# Side-chain substitutions in a nanobody against an Oxalobacter STAS domain protein

The starting design is a 120-residue nanobody (VHH) modelled against a STAS domain-containing protein from Oxalobacter.

Target sequence: MSVSITSLSFSSAKEALKTGLEAIKGGQTAFDLGSITTTDSSSIAVMLAWQRAAKAASTPLQFLNTPDNILSLAALYGVTDLLGLPAPVNAHGEATH

Starting nanobody: QVQLVETGGGLVQAGGSLRLSCAASGNISSIKEMGWFRQAPGKQRELVAAILLGDIPVYADSVKGRFTISRDNTKGSVYLQMNSLKPEDTAVYYCAAASSYPSDGKYDYWGRGTQVTVSS

Folding the sequences together gives this model.
Amino acid sequence: MSVSITSLSFSSAKEALKTGLEAIKGGQTAFDLGSITTTDSSSIAVMLAWQRAAKAASTPLQFLNTPDNILSLAALYGVTDLLGLPAPVNAHGEATH
Amino acid sequence: QVQLVETGGGLVQAGGSLRLSCAASGNISSIKEMGWFRQAPGKQRELVAAILLGDIPVYADSVKGRFTISRDNTKGSVYLQMNSLKPEDTAVYYCAAASSYPSDGKYDYWGRGTQVTVSS
């Protein structure tokens, strides 16, 4: 089962964090990120906070349909594996196996 | 405007430790994100560590478990504790700050850098 996340930039970060934490407490195990269009470093910070809460609750959390922009930011900040995300594929994908 | 000054660089043997400090001055209330970058000779500048949303540390894969970024709320300073240093950590280390939440990892303000040299 999954929860759809529609906004995950700074302007919505506090509400997204709260909503996601409530969903994790309620036993949700998957967040669908496919509708997100704008991203910034706050997106990464919220996703990290969600994973910390899920770990504390012993509830696995999976991100579905993660936008390429988030994958790129996660790789930049070195948190791809911590967030459970696939490695990004880019025009220079020869560096990503 | 924001000014950033790094201190704490130097020469250290492999396996050793250094602590870098970054002092911010000027319009520091405008800062949304701070981090440490490094540039080795002939290489592009790369992220080492950052504190996201003022509170959440992130680290490049190459330094995880060895480096710790922290902040002193009383002084608005940011620090980088570097343990278990390796020769490949040799670089100029830059403190950087952004007045927005970066969507592409670009920061607006940069210090002059401090040299870290790790001998084998």

Numbering is sequential along each chain, not an antibody scheme. All structures and outcomes here are computed predictions, and none is a laboratory measurement.

The nanobody's CDR2 lies across a largely helical, nonpolar surface: Leu52 meets target Ile44, Ala45 and Tyr77; Leu53 meets Phe10, Ser42 and Ala45; Ile56 meets Ala45 and Leu48; and Val58 meets Tyr77 and Val79. Framework Leu47 also rests against target Tyr77, while CDR1 Glu33 hydrogen-bonds to target Ser41 and Tyr77. In CDR3, Tyr101 contacts target Phe10 and Asp40, Pro102 makes a main-chain hydrogen bond with target Ser41, and Ser103 adjoins target Asp40.

Each trial makes a substitution in the working design, the best nanobody up to that point, and is compared with it.

## Trial 1: p.Tyr101Phe

The CDR3 substitution p.Tyr101Phe is expected to leave binding about as it is. Phenylalanine keeps tyrosine's contacts with target loop residues Phe10 and Asp40, suggesting that the ring matters more than the hydroxyl. The working design retains Tyr101.

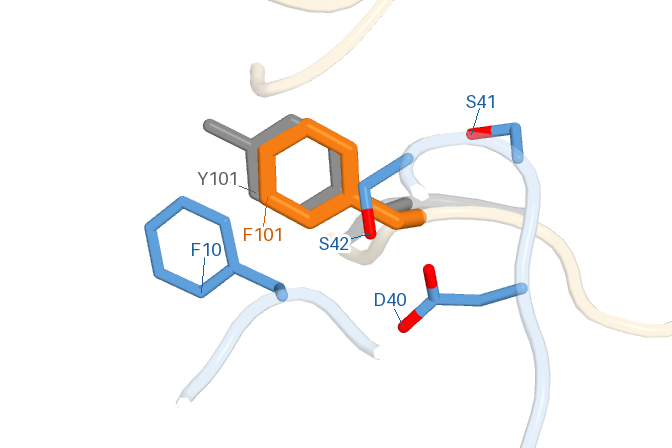
p.Tyr101Phe beside target Phe10, Asp40, Ser41 and Ser42, with the old side chain gray, the new one orange and target residues blue. The close-ups each come from a single predicted structure, whose polar contacts are dashed; some don't hold up in repeat predictions, and the text doesn't count them.

## Trial 2: p.Glu33Asn

In predicted binding, the p.Glu33Asn variant falls far short of the working design. Glutamate hydrogen-bonds from CDR1 to target Ser41 and Tyr77, whereas the variant cannot be placed reliably. The shorter, neutral asparagine probably cannot bridge these residues, and Glu33 stays.

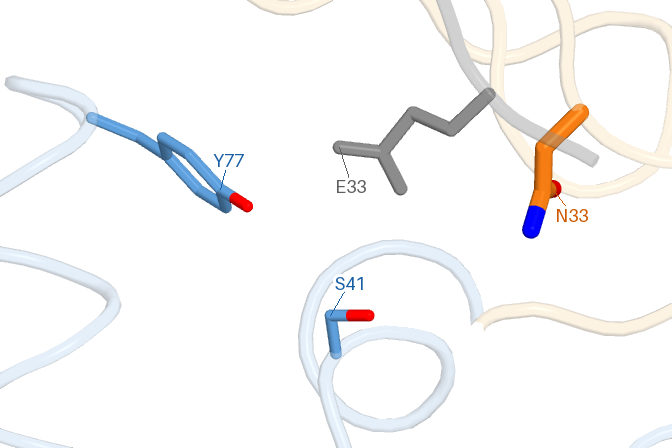
p.Glu33Asn with target Ser41 and Tyr77.

## Trial 3: p.Asp104Glu

Carrying p.Asp104Glu in CDR3, the modelled complex appears more stable than the working design's. The side chain keeps its charge and lengthens by a methylene, but both versions only graze target Leu73 and Leu76, so the contacts do not explain the gain. Glu104 joins the working design.

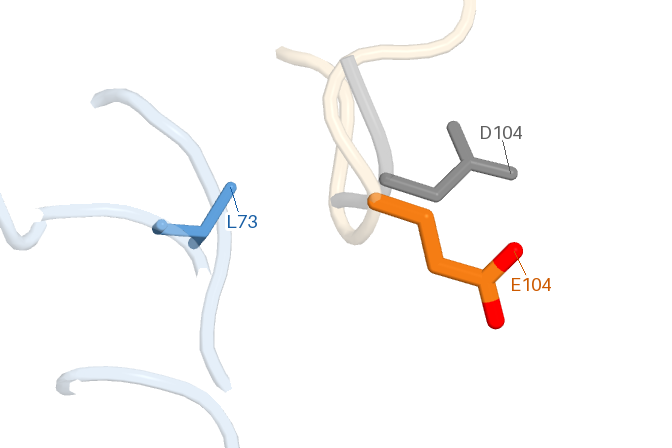
p.Asp104Glu near target Leu73.

## Trial 4: p.Ser103Glu

In CDR3, p.Ser103Glu impairs predicted binding. Glutamate lies against target Asp40 as serine does, and nanobody Leu53 gains a contact with target Ala45. Bringing two carboxylates together may carry a cost in this setting, though the contacts do not establish one. Ser103 is kept.

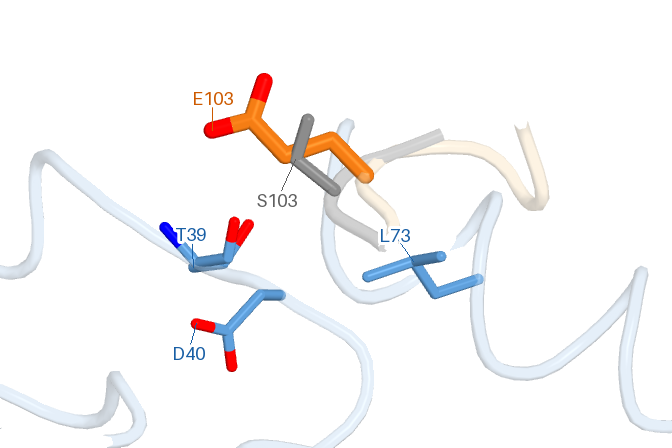
p.Ser103Glu with target Thr39, Asp40 and Leu73.

## Trial 5: p.Tyr101Trp

The model suggests that p.Tyr101Trp leaves affinity much lower than before. Tryptophan still meets target Phe10 and Asp40, and nanobody Leu53 again picks up target Ala45, so no lost contact accounts for the drop. The larger indole may fit poorly where a six-membered ring sits, and it is not adopted.

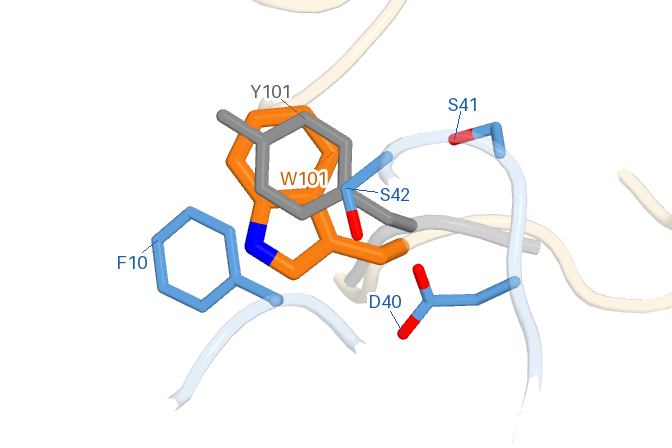
p.Tyr101Trp with target Phe10, Asp40, Ser41 and Ser42.

## Trial 6: p.Tyr101Arg

The substitution p.Tyr101Arg is expected to weaken binding greatly. Arginine could in principle pair with target Asp40, but the variant has no dependable binding geometry. A flexible cation seems a poor replacement for the ring against target Phe10, and Tyr101 remains.

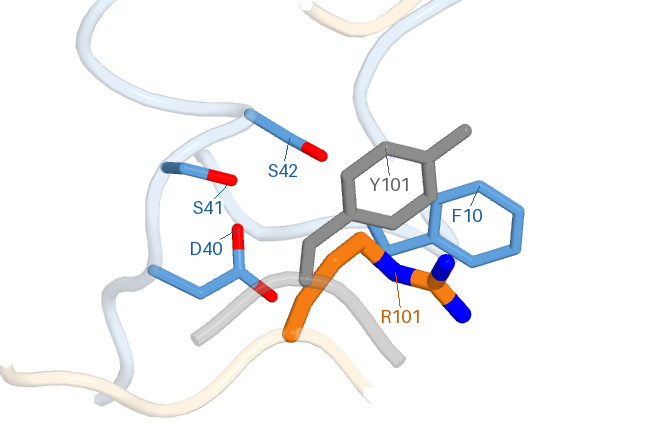
p.Tyr101Arg with target Phe10, Asp40, Ser41 and Ser42.

## Trial 7: p.Leu52Tyr

The p.Leu52Tyr variant's computed binding trails the working design's by a wide margin. The CDR2 leucine nestles among target Ile44, Ala45 and Tyr77; with tyrosine, the complex's arrangement becomes uncertain. This nonpolar site probably lacks room for a long, hydroxyl-tipped ring, and Leu52 is retained.

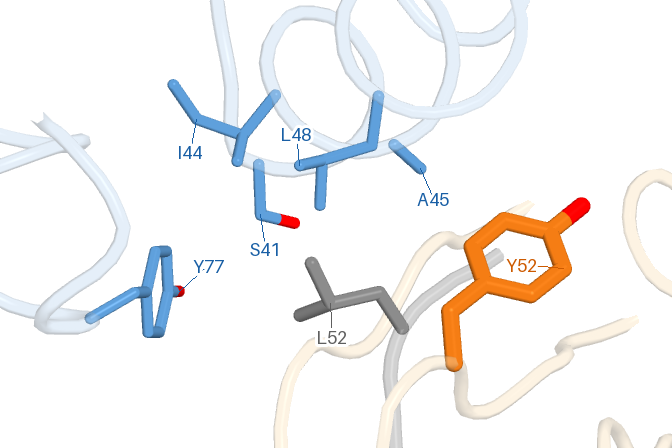
p.Leu52Tyr with target Ser41, Ile44, Ala45, Leu48 and Tyr77.

## Trial 8: p.Pro102Asp

With p.Pro102Asp, the predicted complex appears far less stable. Proline's main chain hydrogen-bonds to that of target Ser41, but no credible arrangement emerges for aspartate. The substitution may loosen CDR3, which proline stiffens, while adding negative charge near target Asp40. Pro102 stays.

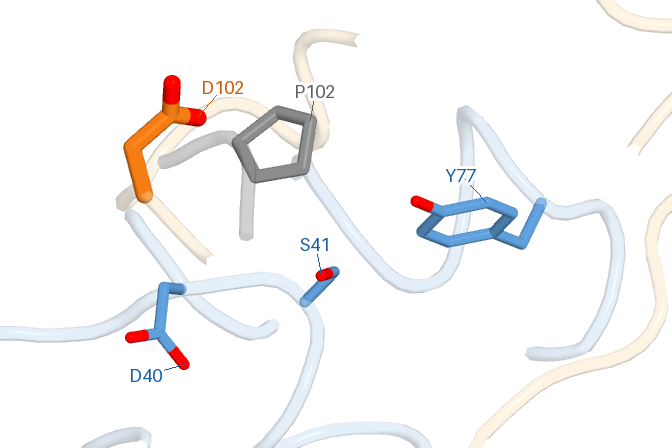
p.Pro102Asp with target Asp40, Ser41 and Tyr77.

## Trial 9: p.Tyr107Ile

In CDR3, p.Tyr107Ile severely impairs modelled binding. The original tyrosine only brushes target Tyr77, yet the variant's placement is unreliable. So light a contact hardly explains the loss; the ring may instead support the loop's shape. Tyr107 is kept.

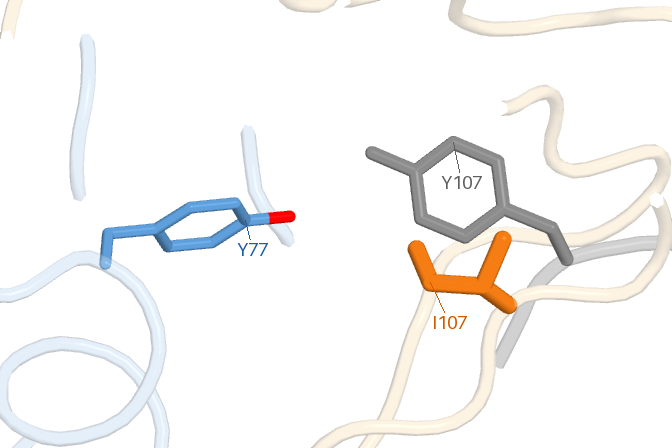
p.Tyr107Ile near target Tyr77.

## Trial 10: p.Ser103Ala

Predicted affinity with p.Ser103Ala is much lower than before. Serine sits firmly against target Asp40, whereas alanine only skims Thr39, Asp40 and Leu73. The missing hydroxyl suggests that a polar group helps seat this position against the target loop. Ser103 remains.

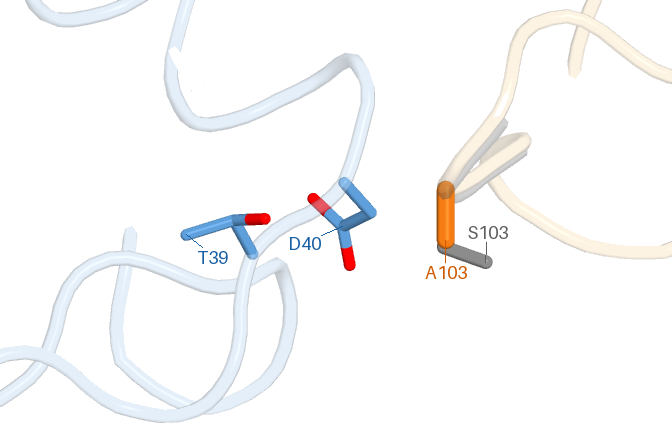
p.Ser103Ala with target Thr39 and Asp40.

## Trial 11: p.Val58Leu

The CDR2 substitution p.Val58Leu is expected to weaken binding sharply. Valine fits against target Tyr77 and Val79, while the leucine variant finds no well-defined position on the target. Both residues are hydrophobic, so leucine's extra length or different branching is the likely problem. Val58 stays.

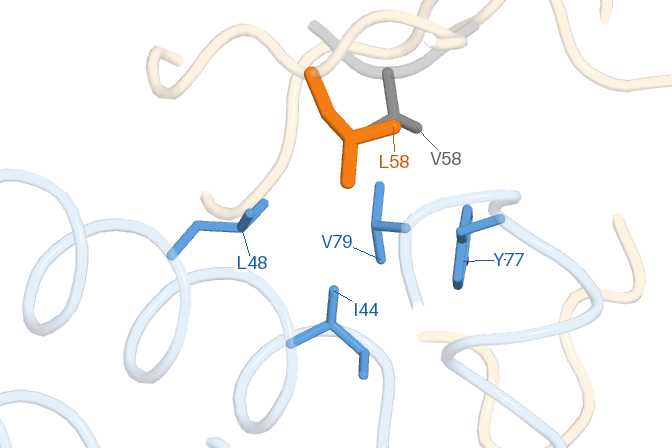
p.Val58Leu with target Ile44, Leu48, Tyr77 and Val79.

## Trial 12: p.Tyr101Phe

Now combined with Glu104, p.Tyr101Phe underperforms the working design in predicted binding. Either ring contacts target Phe10 and Asp40, leaving the difference from trial 1 unexplained. The hydroxyl may contribute in some backgrounds, and Tyr101 is retained.

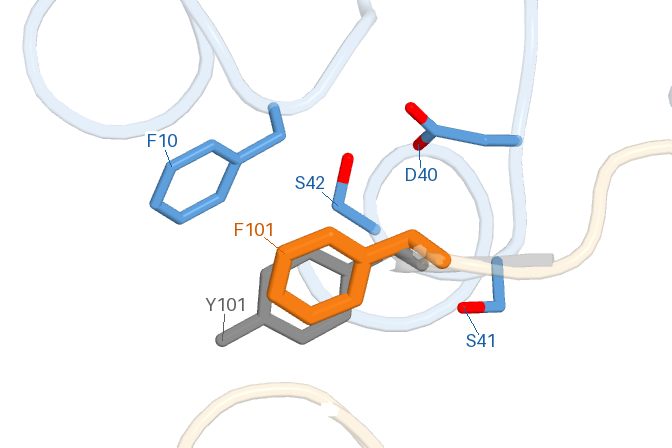
p.Tyr101Phe with target Phe10, Asp40, Ser41 and Ser42.

## Trial 13: p.Tyr101Lys

Carrying p.Tyr101Lys, the computed complex appears much less stable. Tyrosine's contacts with target Phe10 and Asp40 give way to an uncertain binding mode. As with arginine, a positive charge near the aspartate apparently cannot make up for the ring. Tyr101 stays.

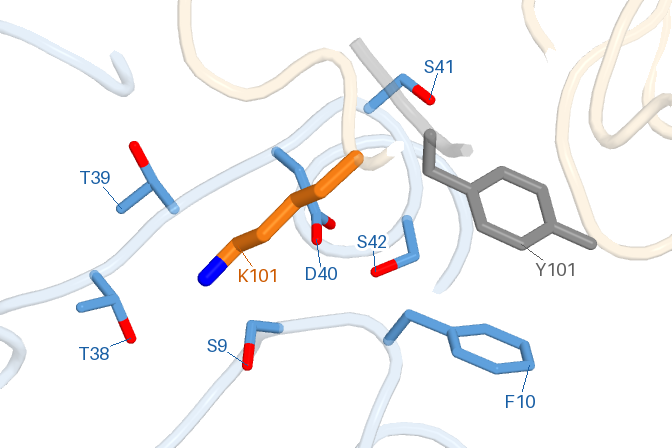
p.Tyr101Lys laid onto the earlier design's pose, with target Phe10, Thr39, Asp40, Ser41 and Ser42.

## Trial 14: p.Gly54Phe

In CDR2, p.Gly54Phe greatly improves predicted binding. Glycine makes no persistent contact, whereas phenylalanine reaches Ala13 and Leu17 on a target helix. The ring probably buries nonpolar surface that was previously unused, extending the neighbouring hydrophobic interface. Phe54 joins Glu104 in the working design.

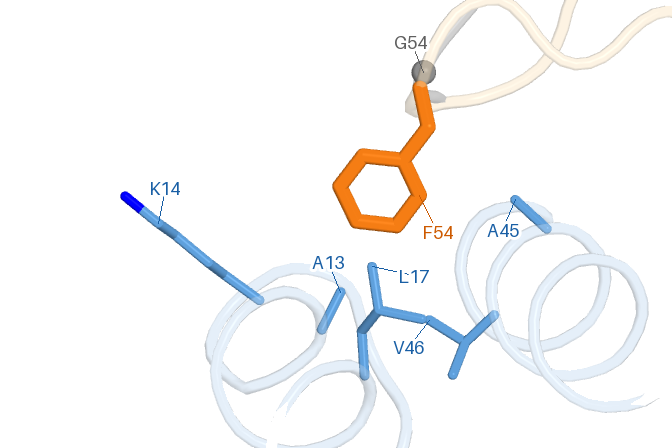
p.Gly54Phe with target Ala13, Lys14, Leu17, Ala45 and Val46.

## Trial 15: p.Ser103Glu

With Phe54 present, the model suggests that p.Ser103Glu leaves affinity roughly where it was. Both side chains adjoin target Asp40, as in trial 4, so the contacts do not explain the milder result. Any penalty for the added charge seems to depend on background. Ser103 is kept.

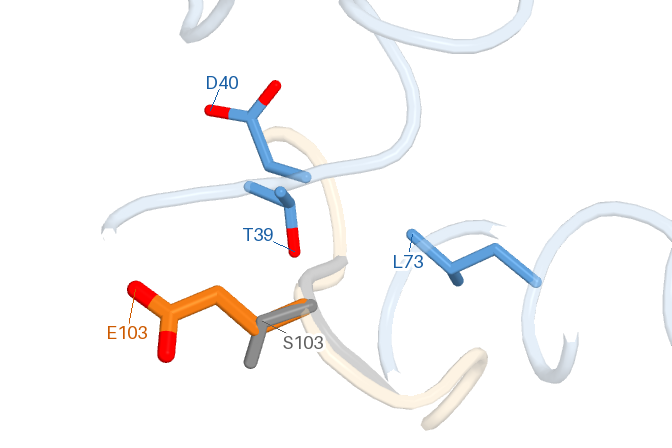
p.Ser103Glu with target Thr39, Asp40 and Leu73.

## Trial 16: p.Ser103Phe

The substitution p.Ser103Phe is expected to weaken binding substantially. Serine's close contact with target Asp40 is replaced by glancing ones with Thr39, Asp40, Asn69 and Leu73. Like alanine, phenylalanine lacks a polar group, which may be why neither settles against the aspartate. Ser103 remains.

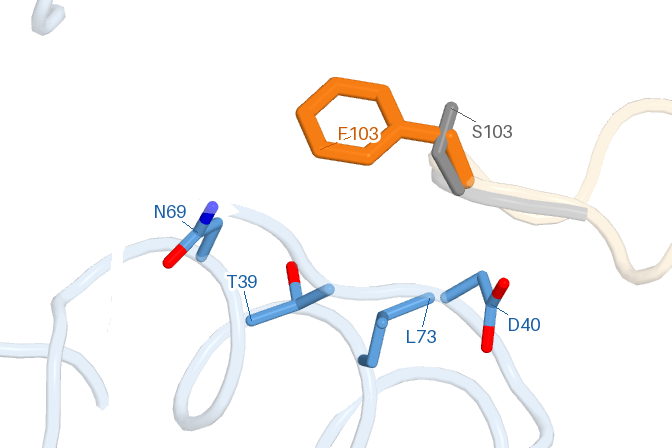
p.Ser103Phe with target Thr39, Asp40, Asn69 and Leu73.

## The final design and what the target favors

The best design overall is p.Gly54Phe/p.Asp104Glu, with a confidently modelled interface and far better predicted binding than the starting nanobody.

Final nanobody: QVQLVETGGGLVQAGGSLRLSCAASGNISSIKEMGWFRQAPGKQRELVAAILLFDIPVYADSVKGRFTISRDNTKGSVYLQMNSLKPEDTAVYYCAAASSYPSEGKYDYWGRGTQVTVSS

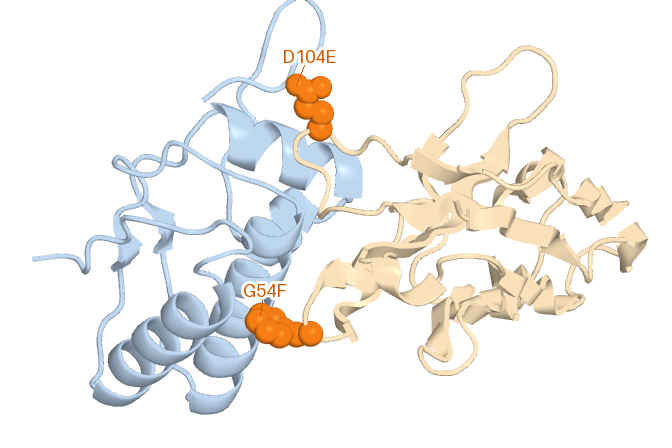
The whole final complex, with the target pale blue, the nanobody pale orange and the side chains that differ from the start as orange spheres.

In the final model, nanobody Ala50 also contacts target Tyr77, and framework Lys64 hydrogen-bonds to the backbone of target Gly78. Neither nanobody position is tested by substitution, nor are Leu47, Leu53 and Ile56.

The predictions favor a closely fitted hydrophobic CDR2. On the nanobody, this means leucine at 52 against target Ile44, Ala45 and Tyr77, valine at 58 against target Tyr77 and Val79, and phenylalanine at 54 to cover target Ala13 and Leu17. Added bulk helps at 54, where glycine leaves the surface unused, but is disfavored at the already engaged positions 52 and 58.

Elsewhere on the nanobody, the predictions favor Glu33 for hydrogen bonds to target Ser41 and Tyr77, and Pro102 for the main-chain pairing with target Ser41. Position 101 does best with a six-membered aromatic ring against target Phe10 and Asp40, most dependably tyrosine. Position 103 prefers serine beside target Asp40, with glutamate tolerated in only one of the two backgrounds tried. Glu104 and Tyr107 are favored despite their faint contacts. The choices to avoid, on these predictions, are a shorter, neutral side chain at 33, tryptophan or a cation at 101, aspartate at 102, nonpolar residues at 103 and isoleucine at 107.